The target is erythropoietin.

Target sequence: APPRLICDSRVLERYLLEAKEAENITTGCAEHCSLNENITVPDTKVNFYAWKRMEVGQQAVEVWQGLALLSEAVLRGQALLVNSSQPWEPLQLHVDKAVSGLRSLTTLLRALGAQKEAISPPDAASAAPLRTITADTFRKLFRVYSNFLRGKLKLYTGEACRTGDR

Starting minibinder sequence: DLIARFFHEYFGDDDDDDELFDAFIAYWFVEWFIRKGYTDVDQVDPDEAMRRFGISRSQYERIASSFREFLRRQ

Folding the sequences together gives this model.
Amino acid sequence: APPRLICDSRVLERYLLEAKEAENITTGCAEHCSLNENITVPDTKVNFYAWKRMEVGQQAVEVWQGLALLSEAVLRGQALLVNSSQPWEPLQLHVDKAVSGLRSLTTLLRALGAQKEAISPPDAASAAPLRTITADTFRKLFRVYSNFLRGKLKLYTGEACRTGDR
Amino acid sequence: DLIARFFHEYFGDDDDDDELFDAFIAYWFVEWFIRKGYTDVDQVDPDEAMRRFGISRSQYERIASSFREFLRRQ
């Protein structure tokens, strides 16, 4: 497999645009876009001074834990839509795309990590607890997805891809 | 670091995901701006920036205006 696919900026840009489209379709869909429960999602805020001081292994932990939690959150949202009595097809489509996108991103990040065996996700017991927030709408869920991609994921892959160019 | 200073000035500490979204776009816009070798916001083609970052004209104008003012104060 080509372990550096995620380093092609067009790959991540495609997922970023899909995430933005998902956010956009949730504008004005209020009740159809409620999750009707609070779903735990990763906190997407970044202090760039703190981020730059982190070792790349710690950055990887933040990304892997966030990606896993976000993937679970989107799958939960998908399941809630399957059980809905009033399905809204555009929302269903975009949730399906987000599930597929997160699965693909996970695969791409594994391929990158395999190439860089010296940089592997640390044991969860050795990492700081992941900061989380909640989402109660699909709009918030997609916004968190978009912010995760634009923030931690892009920062991490940018660093990991640069160190691999030698 | 210029990019980090602009991001933290632009975003602040609140929990608003909409402001965070705009702040991340602003961060990557400035990173791109520097990589292109630009020194003046007026060198940027707004249509190119809008396509690259997937943003509306109004979003671009807010980011560009804020960055222009930030640069003026540096």

All structures and binding outcomes described here are computed predictions rather than laboratory measurements.

## Mutant 1: positions 21, 23 and 54

The binder receives three mutations: phenylalanine 21 to glutamate, alanine 23 to methionine and glycine 54 to arginine. In helix 2, Phe21 rests against target Arg143, Ser146 and Arg150, while Ala23 has no lasting contact. Gly54, in a loop, grazes target Lys20.

Following these mutations, predicted binding is enhanced, and this mutant becomes the running best. Glu21 forms salt bridges with target Lys20 and Arg150, despite lying near the target's like-charged Glu23. Met23 reaches target Phe48, and Arg54 pairs with target Glu13. Charge pairing and added nonpolar contact may both help, but their effects cannot be separated here.

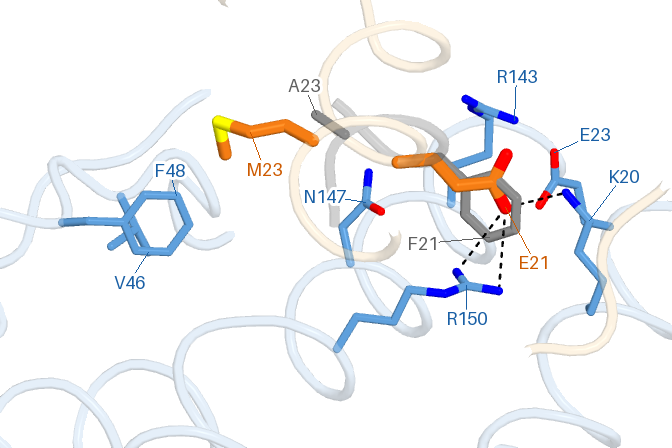
Phenylalanine 21 to glutamate and alanine 23 to methionine (old side chains gray, new orange), with target residues including Lys20, Phe48 and Arg150 in blue. Each close-up shows one of several predicted models, with close polar atoms joined by dashes; the text follows the consensus of the predictions, so the two can differ.

## Mutant 2: position 24

Phenylalanine 24 to leucine removes a helix 2 ring that lies among target Val46, Phe48, Asn147, Arg150 and Gly151. Modelled engagement of the target persists essentially unchanged, and the running best stands. Leucine loses Val46 but retains the other neighbours, so a smaller hydrophobic group seems adequate in this setting.

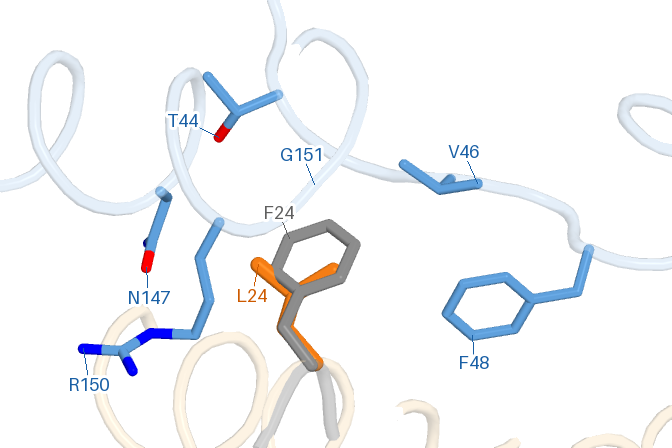
Phenylalanine 24 to leucine, with target Val46, Phe48, Asn147 and Arg150.

## Mutant 3: position 28

Trp28, in binder helix 2, leans on target Lys154 and Leu155 and hydrogen-bonds to the backbone of Arg150. For tryptophan 28 to tyrosine, the computed result is approximate parity with the running best, so tryptophan stays. Tyrosine makes the same contacts, probably because it too combines an aromatic face with a hydrogen-bond donor.

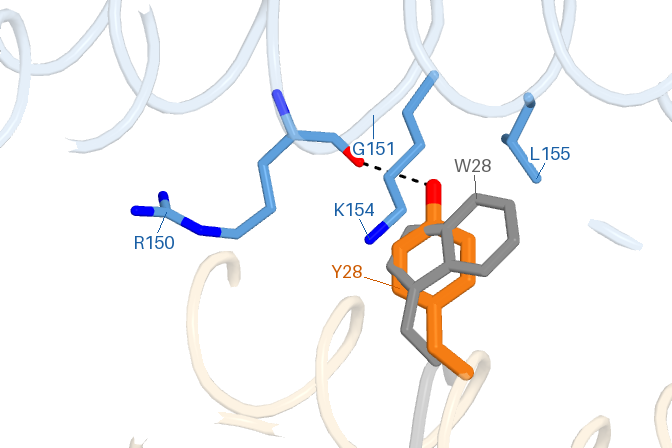
Tryptophan 28 to tyrosine, beside target Arg150, Lys154 and Leu155.

## Mutant 4: positions 4, 23 and 24

This mutant combines alanine 4 to leucine, methionine 23 to valine and phenylalanine 24 to histidine. Ala4, in helix 1, touches target Tyr49, while Met23 and Phe24 both meet target Phe48. Predicted affinity goes down, and the mutations are dropped.

Leu4 adds contact with target Lys52, and Val23 still reaches Phe48. His24 hydrogen-bonds to the target backbone at Thr44 and Asn147 but loses Val46 and Phe48. Those bonds may be a poor exchange for nonpolar packing, although histidine is not tested alone.

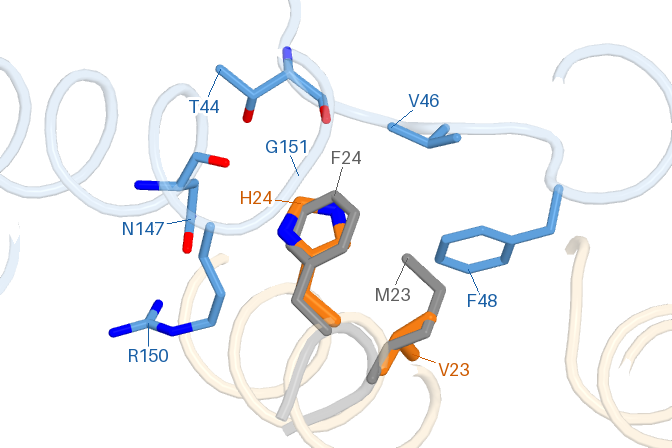
Phenylalanine 24 to histidine and methionine 23 to valine, with target Thr44, Val46, Phe48 and Asn147.

## Mutant 5: positions 20, 23 and 27

Helix 2 takes leucine 20 to histidine, methionine 23 to valine and tyrosine 27 to valine. Leu20 sits against target Thr44, Lys45 and Asn147, Met23 against Phe48, and Tyr27 against Phe48 and Leu155. Predicted binding suffers severely, and the running best is retained.

The binder cannot be placed reliably on the target, so no new contacts can be read. Reduced hydrophobic bulk and valine's low helix propensity are possible causes.

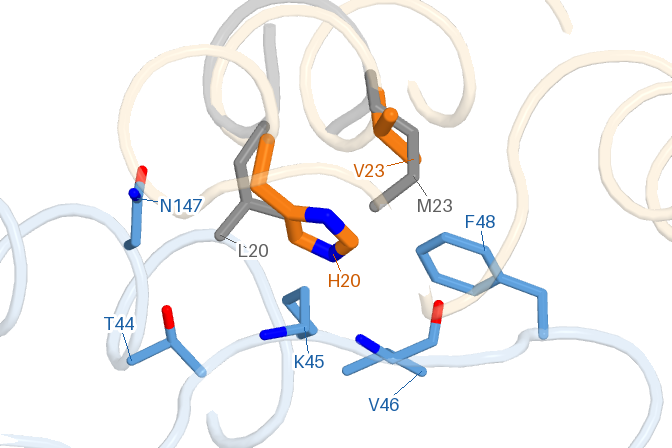
Leucine 20 to histidine and methionine 23 to valine, with target Thr44, Lys45, Phe48 and Asn147.

## Mutant 6: position 21

Glutamate 21 to glutamine neutralizes the binder side chain that pairs with target Lys20 and Arg150. Following this mutation, computed binding is slightly reduced, so glutamate stays. Gln21 still touches Arg150 and hydrogen-bonds to target Glu23, but the salt bridges disappear. The charge appears modestly useful, its loss perhaps cushioned by relief of repulsion from Glu23.

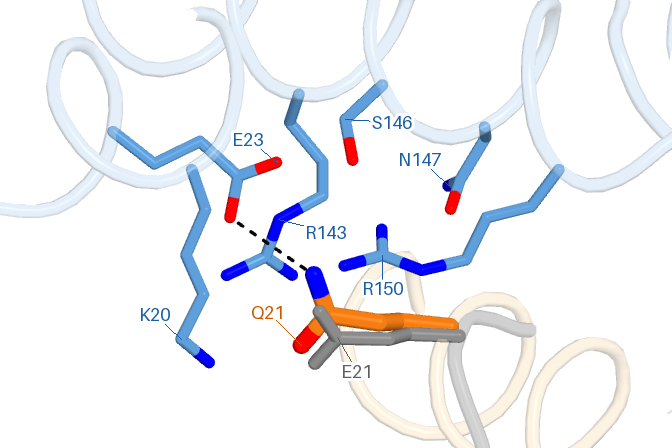
Glutamate 21 to glutamine, among target Lys20, Glu23 and Arg150.

## Mutant 7: positions 4, 18 and 23

The mutations are alanine 4 to tryptophan, aspartate 18 to glutamate and methionine 23 to valine. Ala4 and Met23 touch target Tyr49 and Phe48 respectively, and Asp18, in helix 2, forms a salt bridge with target Arg143. Predicted engagement stays about level, and none is carried forward. Each replacement keeps its partner, suggesting tolerance of different sizes, though opposing effects could cancel.

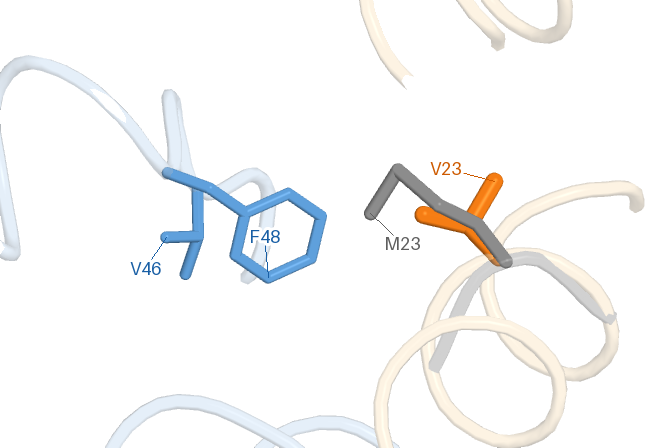
Methionine 23 to valine, near target Val46 and Phe48.

## Mutant 8: position 14

Aspartate 14 to proline alters a binder loop residue with no persistent target contact. The result is a predicted gain in binding, and this mutant becomes the running best. Pro14 only brushes target Lys45, so contacts do not explain the gain. Proline restricts backbone rotation and may steady the loop leading into helix 2.

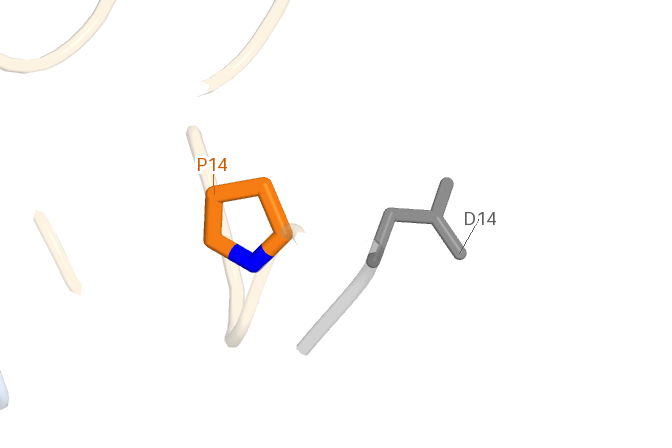
Aspartate 14 to proline, with no target residue near enough to be drawn.

## Mutant 9: position 24

Phenylalanine 24 to leucine is now made alongside Pro14, with the original ring still spanning target Val46, Phe48, Asn147, Arg150 and Gly151. Predicted affinity goes down, and phenylalanine stays.

Leucine again loses Val46, and this time binder Asp17 also loses its backbone hydrogen bond to target Asn147. Since the same mutation is neutral in mutant 2, its cost apparently depends on the surrounding sequence.

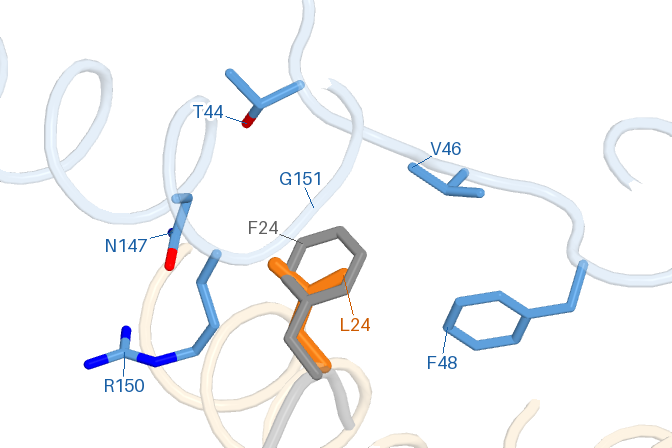
Phenylalanine 24 to leucine, with target Val46, Phe48, Asn147 and Gly151.

## Mutant 10: position 7

Phe7, in binder helix 1, lies against target Phe48. With phenylalanine 7 to isoleucine, modelled binding improves, giving a new running best. Ile7 keeps the Phe48 contact, while binder Leu20 picks up target Thr44 and Asn147. The smaller side chain may let neighbouring parts of the interface settle more closely.

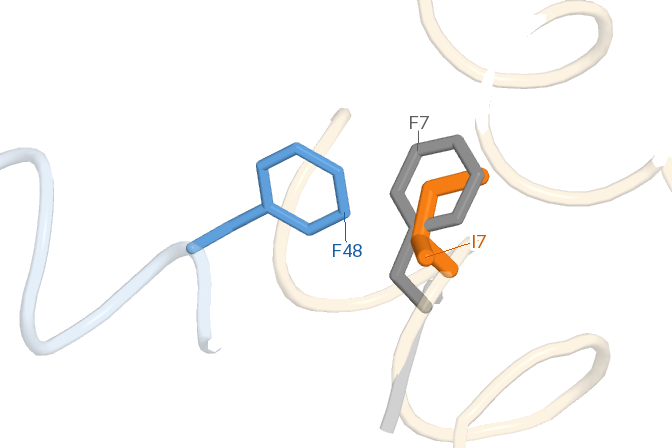
Phenylalanine 7 to isoleucine, beside target Phe48.

## Mutant 11: positions 7, 21 and 54

This mutant carries isoleucine 7 to phenylalanine, glutamate 21 to aspartate and arginine 54 to asparagine. Beforehand, Ile7 meets target Phe48, Glu21 pairs with target Lys20, Arg143 and Arg150, and Arg54 pairs with target Glu13. Following these mutations, expected binding is greatly reduced, and all are discarded.

Phe7 still touches Phe48. The shorter Asp21 keeps its bridges to Lys20 and Arg150 but loses Arg143, and Asn54 gives up Glu13, merely skimming target Leu17. Lost charge pairing probably compounds the reversal of a favorable mutation at position 7.

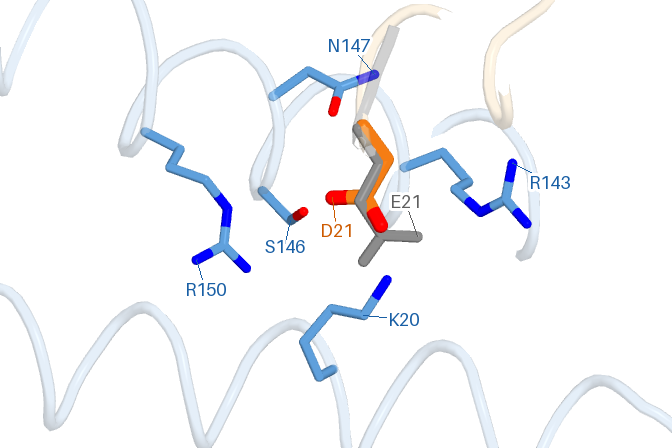
Glutamate 21 to aspartate, among target Lys20, Arg143 and Arg150.

## Mutant 12: position 17

Aspartate 17 to glutamine changes a helix 2 residue that forms a salt bridge with target Lys140 and backbone hydrogen bonds to Arg143 and Asn147. Computed engagement remains much the same, and aspartate is kept. Gln17 preserves the backbone bonds and replaces the bridge with hydrogen bonds to target Thr44 and Asn147, apparently an even trade.

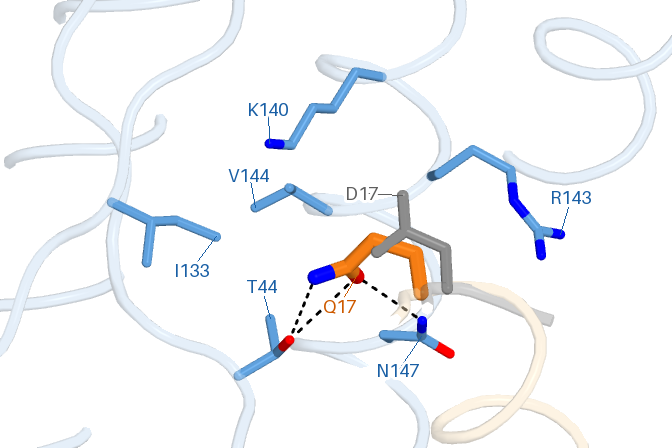
Aspartate 17 to glutamine, with target Thr44, Lys140, Arg143 and Asn147.

## Mutant 13: positions 4, 20 and 24

Here alanine 4 to valine joins leucine 20 to glutamate and phenylalanine 24 to leucine. Ala4 touches target Tyr49, Leu20 meets target Thr44, Lys45 and Asn147, and Phe24 covers the adjoining patch. The predicted result is near parity with the running best, which stands.

Leu24 loses target Val46 and Phe48, but Val4 gains Phe48 and Lys52, and Glu20 hydrogen-bonds to target Thr44 and the Lys45 backbone. These additions may compensate for the missing ring.

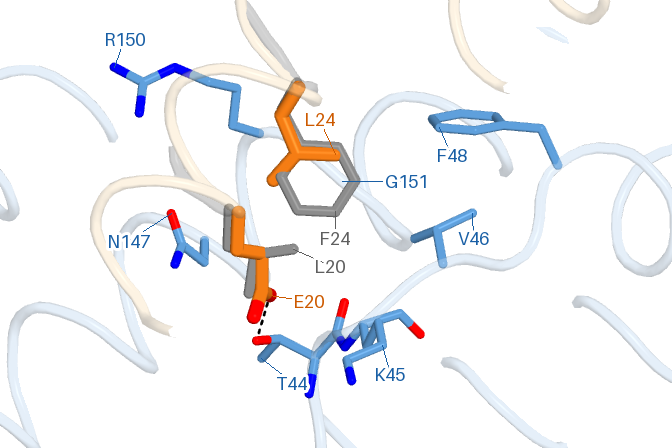
Phenylalanine 24 to leucine and leucine 20 to glutamate, with target Thr44, Lys45, Val46 and Phe48.

## Mutant 14: position 8

His8, in binder helix 1, rests on target Tyr49. Predicted affinity for histidine 8 to valine stays about the same, and histidine remains. Valine also reaches Tyr49, suggesting that this contact needs neither a ring nor a polar group.

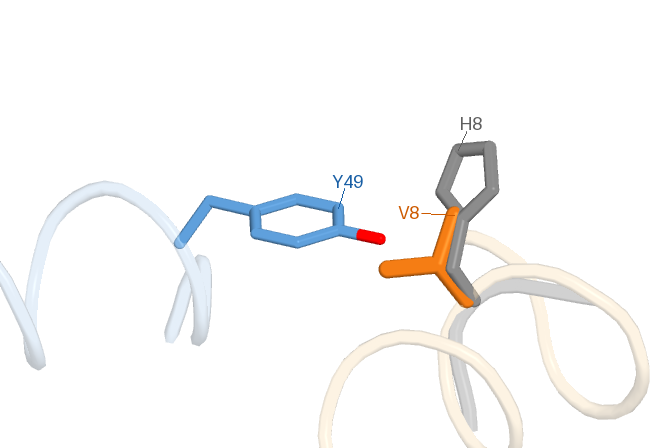
Histidine 8 to valine, beside target Tyr49.

## What the predictions favor

The best design overall is mutant 10: DLIARFIHEYFGDPDDDDELEDMFIAYWFVEWFIRKGYTDVDQVDPDEAMRRFRISRSQYERIASSFREFLRRQ

It differs from the start by Ile7, Pro14, Glu21, Met23 and Arg54. Its predicted binding is far better, and its interface is modelled with confidence.

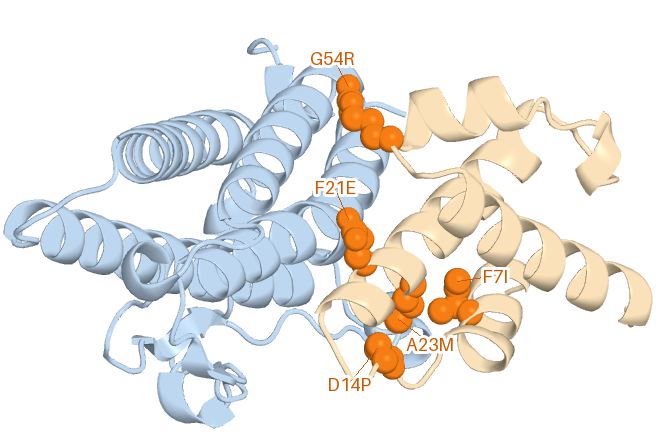
The final complex, with the target pale blue, the binder pale orange and the side chains changed from the start as orange spheres.

The predictions favor a hydrophobic cluster around target Phe48, built from binder Ile7, Met23, Phe24 and Tyr27, with Leu20 alongside. Isoleucine outperforms phenylalanine at 7, whereas phenylalanine is the safest choice at 24. Either tryptophan or tyrosine serves at 28, proline is preferred to aspartate in the loop at 14, and positions 4 and 8 appear permissive.

Beside this cluster, they favor complementary charges: glutamate at binder position 21 facing target Lys20, Arg143 and Arg150, and probably arginine at 54 facing target Glu13. Acidic residues at binder positions 17 and 18 meet target Lys140 and Arg143, though glutamine does about as well at 17.

The predictions argue most strongly against two combinations: making position 20 polar while shrinking 23 and 27, and shortening the acid at 21 while removing Arg54 and restoring Phe7.